Student: The target is a YCII-related domain-containing protein from the Terrabacteria group.

Its sequence: MLFMLIVKASKNSESGNFPDVNLIEAMNKYNENLINSGVRIMAKGLKPSSNGIRISYLKPGEKPVVTEGPFEEIQELIAGFIVIDVKSREEAIKWAMEMPDPQGYGEGQIELREFF

The starting nanobody, numbered sequentially along its chain: QVQLQESGGGLVQPGSSLRLSCAASGFTFSDEDMHWVRQAPGKGPEWVSSINPKGNSINYATSVKGRFSISRDNPSKTLYLQMNSLRPEDSAVYYCAAGSVPYGSVGLSDYDYRGQGTQVTVSS

All structures and binding effects here are predicted, and none is measured.

What does S109W in the binder's CDR3 do?

Tutor: Predicted binding is about the same. Serine only grazes target R40 and K44, whereas tryptophan rests against N28 on a target helix. Elsewhere, binder D110 gains contact with target K44, and binder Y103 loses target P102. These changes may offset each other, and the starting design remains the incumbent.

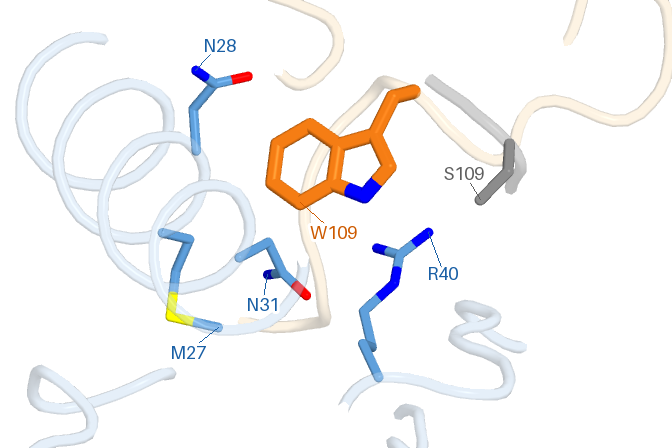
S109W near target M27, N28, N31 and R40, with the old binder overlaid on the new pose, the old side chain gray, the new one orange and target residues blue. Only one of the repeated predictions is pictured each time, with dashes for its possible hydrogen bonds; the text goes by what most predictions agree on, which may be fewer bonds.

Student: What about P102A/S105L, also in CDR3?

Tutor: The predicted effect is neutral. The binder's proline sits against target G45, while alanine only brushes that strand and nearby A79. At binder position 105, leucine makes as little contact as serine. Neither new side chain finds a close fit, and neither is kept.

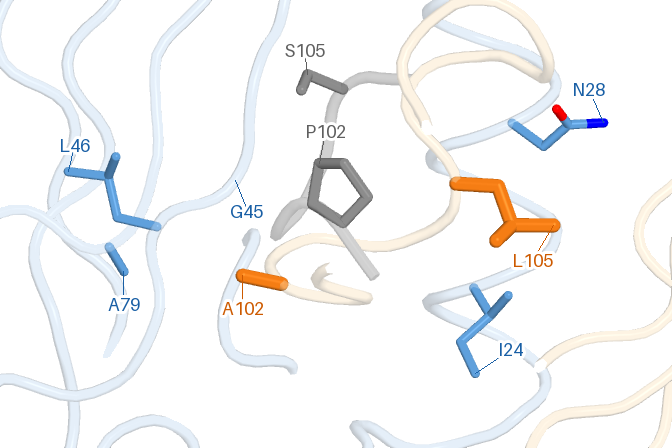
P102A/S105L near target I24, N28, G45, L46 and A79, with the old binder overlaid on the new pose.

Student: How does G107R fare?

Tutor: It outperforms the incumbent in silico and takes its place. This CDR3 glycine has no lasting contact, but arginine lies along target helix residues E32 and I35 and forms a salt bridge with that glutamate. A side chain long enough to reach the helix probably helps. The pose also shifts: binder N52, S57 and S100 gain hydrogen bonds to the target backbone at G16, F18 and G45, respectively, while binder T62 loses its hydrogen bonds to target E25.

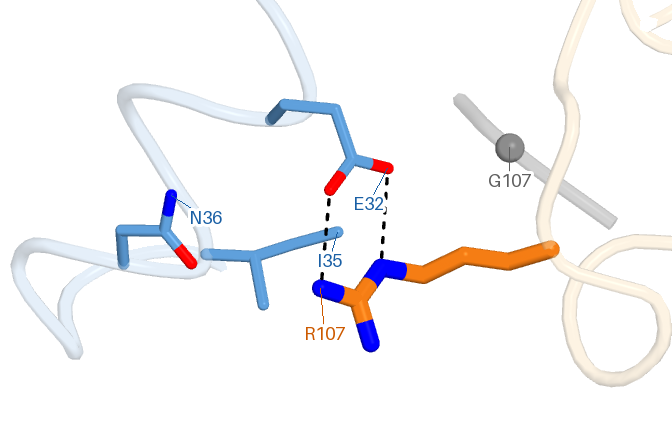
G107R near target E32, I35 and N36, with the old binder overlaid on the new pose.

Student: And I51W in CDR2?

Tutor: This design performs on a par with the incumbent in silico and is set aside. Both side chains merely skim target F18, so the extra bulk adds little. Binder T62 regains its hydrogen bonds and binder K54 gains one to the backbone of target S15, but binder S100 loses its bond to target G45.

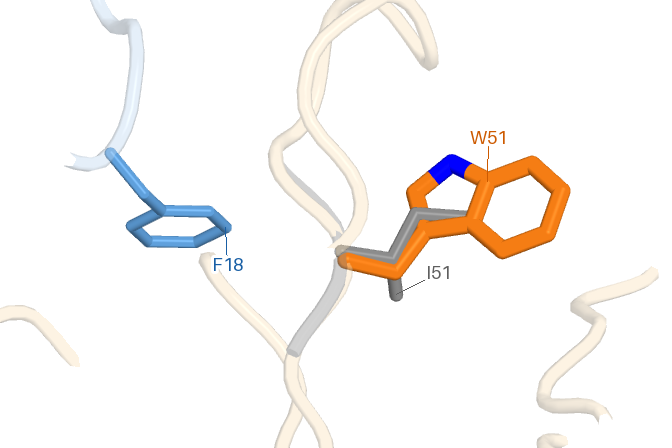
I51W beside target F18.

Student: What happens with D33N in CDR1?

Tutor: Predicted binding is stronger, and the substitution is carried forward. Aspartate and asparagine are similar in shape, and both lie against target F18. A neutral amide may be easier to bury beside an aromatic ring than a charged carboxylate, though the contacts alone do not explain the gain. Binder Y103 also picks up target I24 while losing target V7, M27 and P102.

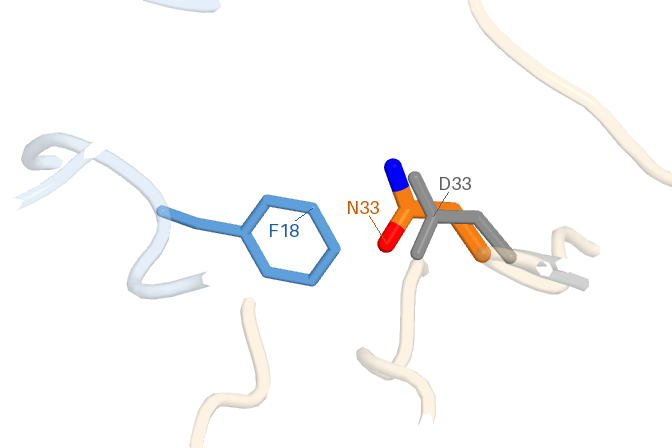
D33N beside target F18.

Student: What comes of Y103L/D110T in CDR3?

Tutor: The predicted effect is strongly negative, so the incumbent stays. Tyrosine covers target F18, P19 and I24, whereas leucine settles among target V7, K44, G80, F81 and I82, with a backbone hydrogen bond to target N31. Meanwhile, uncharged threonine cannot keep the aspartate's salt bridge with target R40. Either loss could matter, and this design cannot separate them.

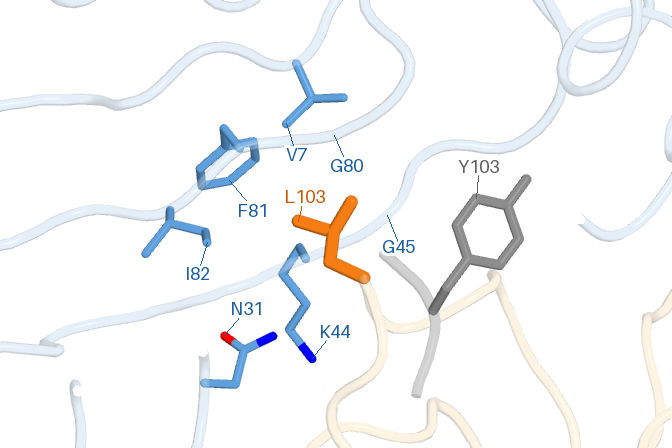
Y103L among target V7, N31, K44, G45, G80, F81 and I82.

Student: And P102L/V106T, in the same loop?

Tutor: The pair outperforms the incumbent in silico, and both substitutions are kept. Leucine contacts target A79 where proline met target G45, plausibly giving the strands a better hydrophobic partner. Threonine stays against target N28 without valine's backbone hydrogen bond there, and it adds a hydrogen bond to target E32. Binder S100 also gains contact with target K44. Neither substitution can be credited alone.

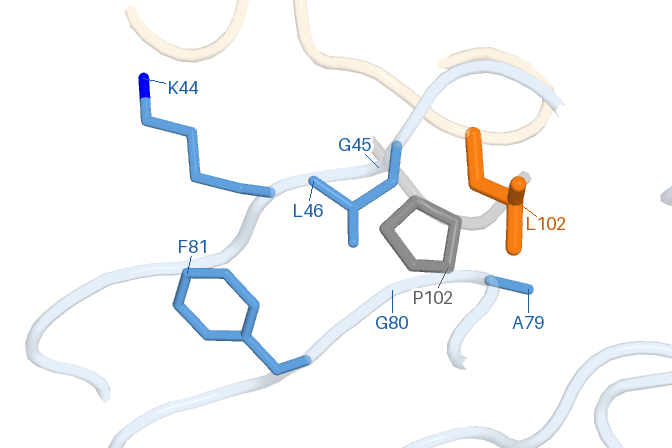
P102L among target K44, G45, L46, A79, G80 and F81.

Student: What does S50Y in CDR2 do?

Tutor: Predicted binding is weaker, so serine stays. Both residues touch target F18, and tyrosine brings no new partner, while binder T62 loses a hydrogen bond to target E25. The large ring may crowd a spot where a small side chain already fits.

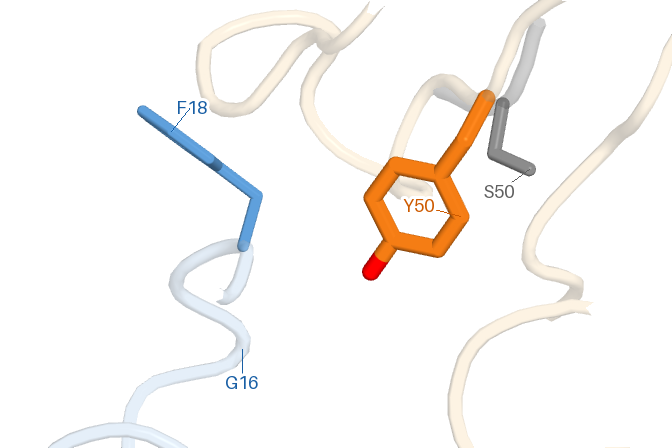
S50Y beside target G16 and F18.

Student: How about N56S, also in CDR2?

Tutor: There is essentially no predicted change, and the incumbent stands. Asparagine and serine each make only glancing contact with target N17. Binder T62 loses its backbone hydrogen bond to target E25, at no evident cost.

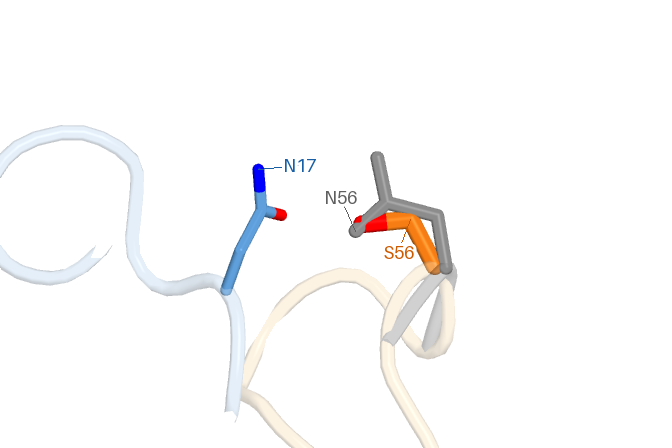
N56S beside target N17.

Student: And N56T?

Tutor: Again the predicted effect is neutral, and asparagine is retained. Threonine has no steady contact, even with target N17. With three small polar residues faring alike, this position seems peripheral to the interface.

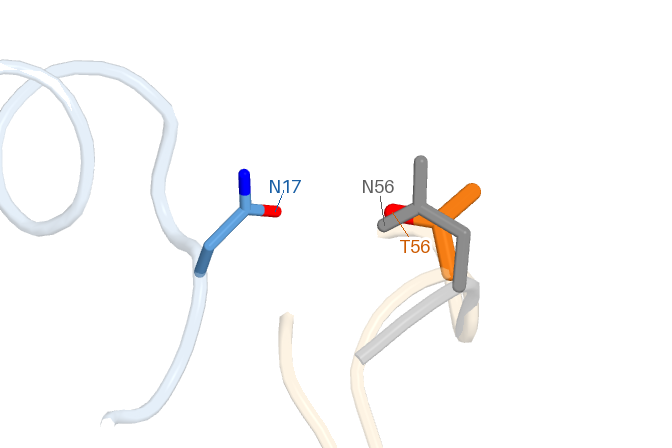
N56T beside target N17.

Student: What does R107G do to the incumbent?

Tutor: The design underperforms by a wide margin in silico, so arginine stays. Returning to glycine removes both the salt bridge with target E32 and the contact with target I35. Other CDR3 contacts rearrange too: binder L102 trades target A79 for V7 and G80, and binder S100 no longer rests on target K44. This supports the idea that a side chain at 107 anchors the loop on the helix.

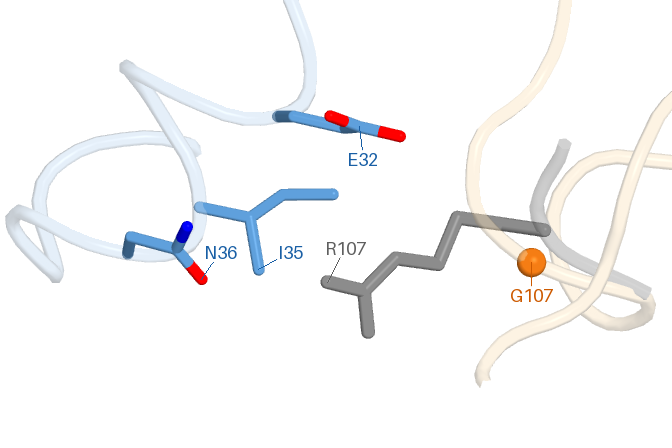
R107G near target E32, I35 and N36.

Student: What about S100N in CDR3?

Tutor: The predicted effect is negative, and serine is kept. Asparagine preserves both the contact with target K44 and the backbone-to-backbone hydrogen bond with target G45, so the contacts do not explain the decline.

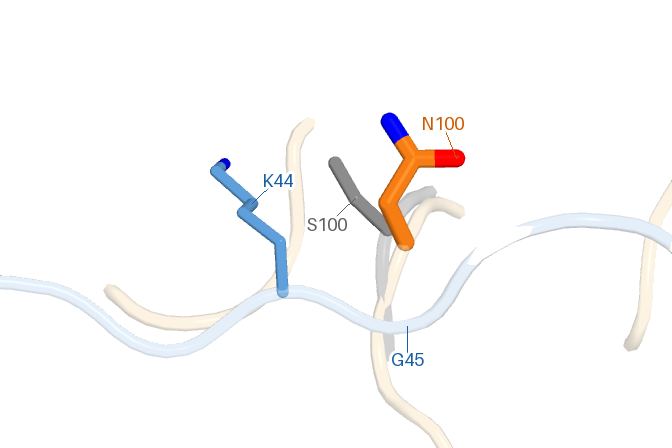
S100N beside target K44 and G45.

Student: How does D110R fare?

Tutor: Predicted binding is much weaker, and the substitution is dropped. The CDR3 aspartate pairs with target R40, whereas arginine brings a like charge and instead hydrogen-bonds to target N28. The pose shifts, with binder W47 and N59 losing target I24 and binder V101 meeting target F18 and I24. Both designs lacking this aspartate fall far behind, which suggests that its salt bridge matters.

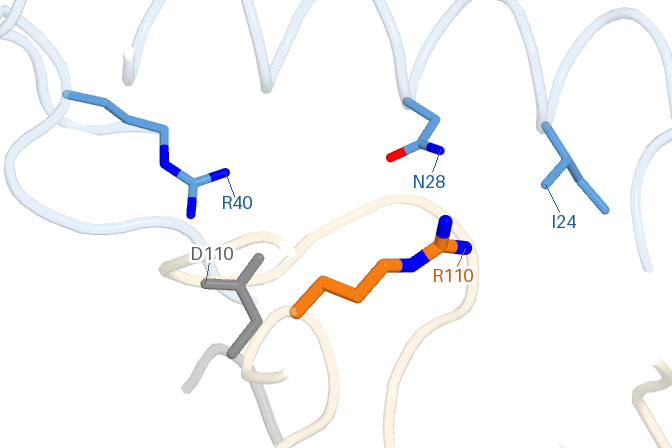
D110R near target I24, N28 and R40.

Student: And R107Y?

Tutor: It roughly matches the incumbent in silico, and arginine stays. Tyrosine lies against target E32 and I35 without a salt bridge. Binder T106 loses its hydrogen bond to target E32, while the backbones of binder G104 and T106 gain bonds to target N28. Taken with the glycine result, this suggests that covering the helix matters more than carrying a positive charge.

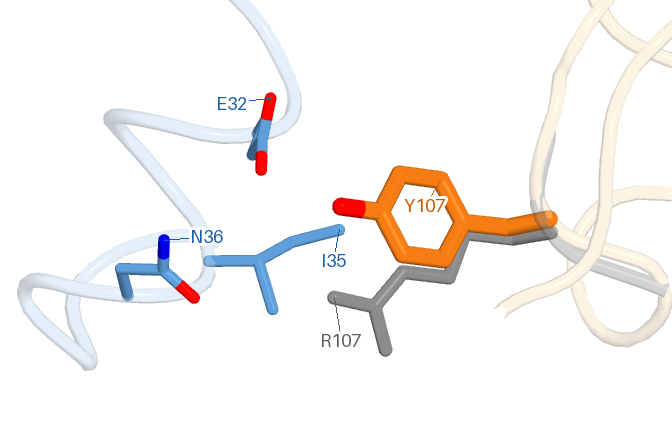
R107Y near target E32, I35 and N36.

Student: What happens with D112Y in CDR3?

Tutor: Predicted binding holds about level, and the incumbent is unchanged. Aspartate forms a salt bridge with target K44, while tyrosine finds no stable partner, and binder S100 also loses touch with that lysine. This salt bridge appears dispensable, perhaps because water competes well for the two charges.

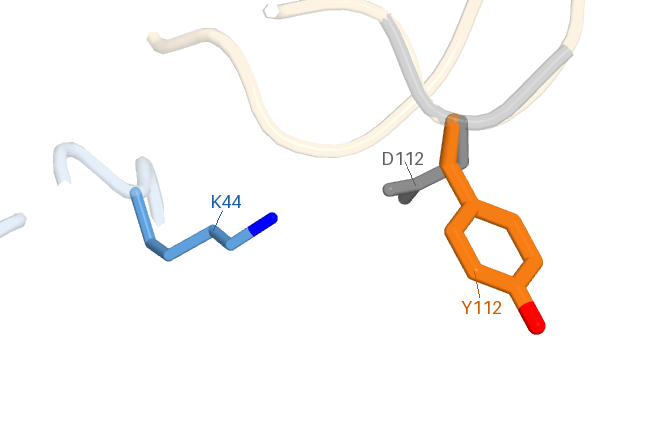
D112Y beside target K44.

Student: What about S105Y?

Tutor: That design underperforms in silico and is not kept. Serine hardly reaches target N28, whereas tyrosine contacts target I24 and makes a backbone hydrogen bond to N28. However, binder S100 loses its backbone bond to target G45 and its contact with K44, and binder Y103 leaves target P19 while gaining V7 and I82. The local gain seems to cost the rest of CDR3 its fit.

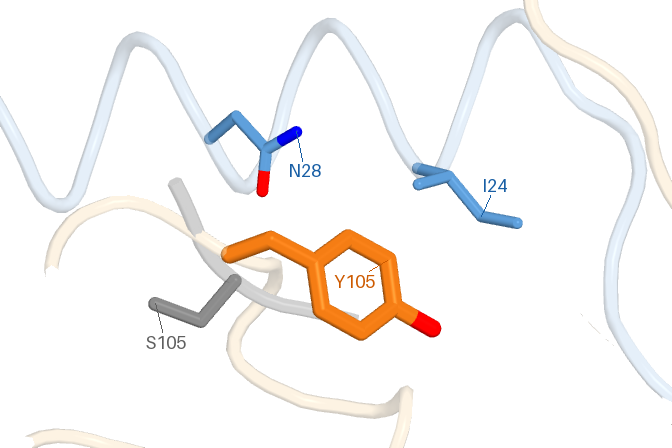
S105Y beside target I24 and N28.

Student: And D31Q in CDR1?

Tutor: The predicted effect is negligible, so aspartate remains. Both residues sit at the fringe of target K47 and N51, probably too loosely for charge or length to count.

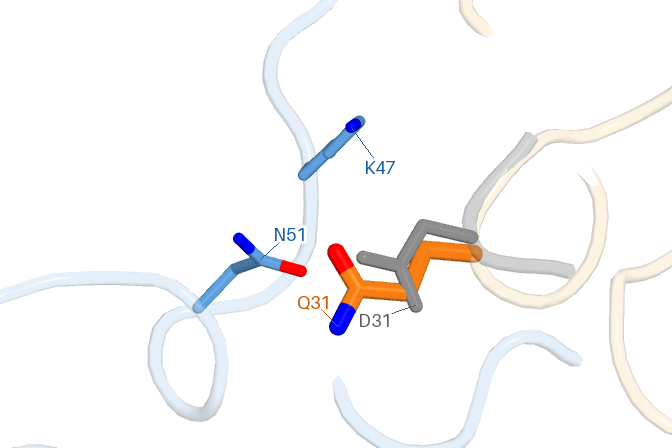
D31Q near target K47 and N51.

Student: What does N52L in CDR2 do?

Tutor: It makes predicted binding far weaker, and asparagine stays. Asparagine lies against target F18 and hydrogen-bonds to the backbone of target G16. Leucine touches both, but its nonpolar side chain cannot make that bond. Binder N33 also loses target F18, and binder S57 loses target N17. The amide probably helps hold this target loop against CDR1 and CDR2.

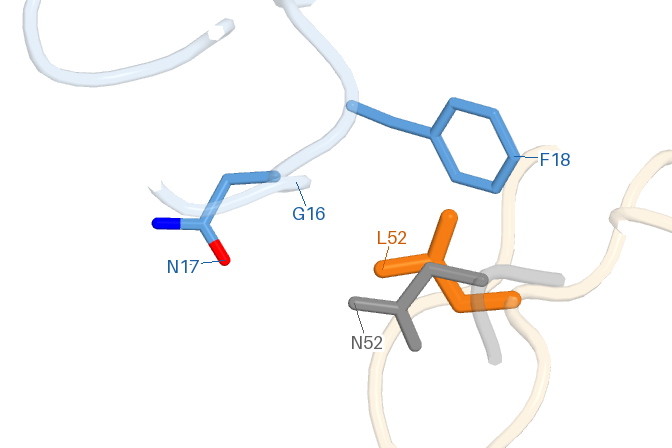
N52L beside target G16, N17 and F18.

Student: Which design is best overall?

Tutor: The incumbent carrying D33N/P102L/V106T/G107R. It far outperforms the starting design in silico, and its interface is predicted with confidence.

Its sequence: QVQLQESGGGLVQPGSSLRLSCAASGFTFSDENMHWVRQAPGKGPEWVSSINPKGNSINYATSVKGRFSISRDNPSKTLYLQMNSLRPEDSAVYYCAAGSVLYGSTRLSDYDYRGQGTQVTVSS

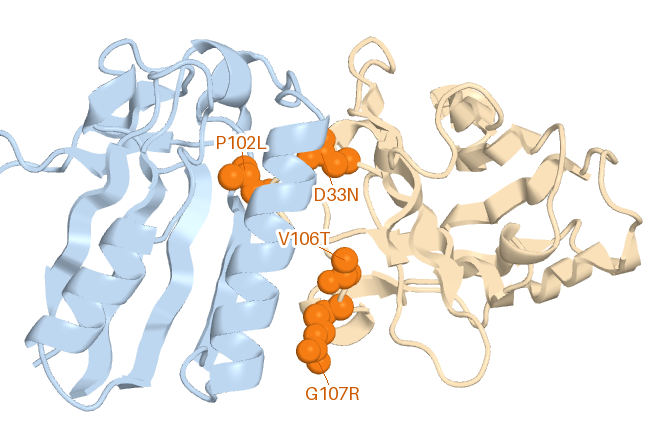
The whole final complex, with the target pale blue, the binder pale orange and the side chains that differ from the start as orange spheres.

Student: What does this target want from a binder?

Tutor: Around the target's F18 loop, the predictions favor compact, neutral polar residues: asparagine at binder positions 33 and 52, and serine at 50. Binder S57 and N59 add hydrogen bonds to that loop's backbone, and framework W47 and T62 meet the adjoining helix, though no design varies these four.

In CDR3, they favor a large side chain at 107, arginine or tyrosine, against target E32 and I35, and aspartate at 110 facing target R40. Leucine at 102 and threonine at 106 are favored as a pair. Serine suits 100, whose backbone bonds to target G45. Tyrosine at 103 looks worth keeping, although it is never changed alone.

The predictions argue against glycine at binder position 107, arginine at 110, leucine at 52, asparagine at 100 and tyrosine at 50 or 105. Binder positions 31, 51, 56, 109 and 112 tolerate the substitutions tried, with no predicted gain.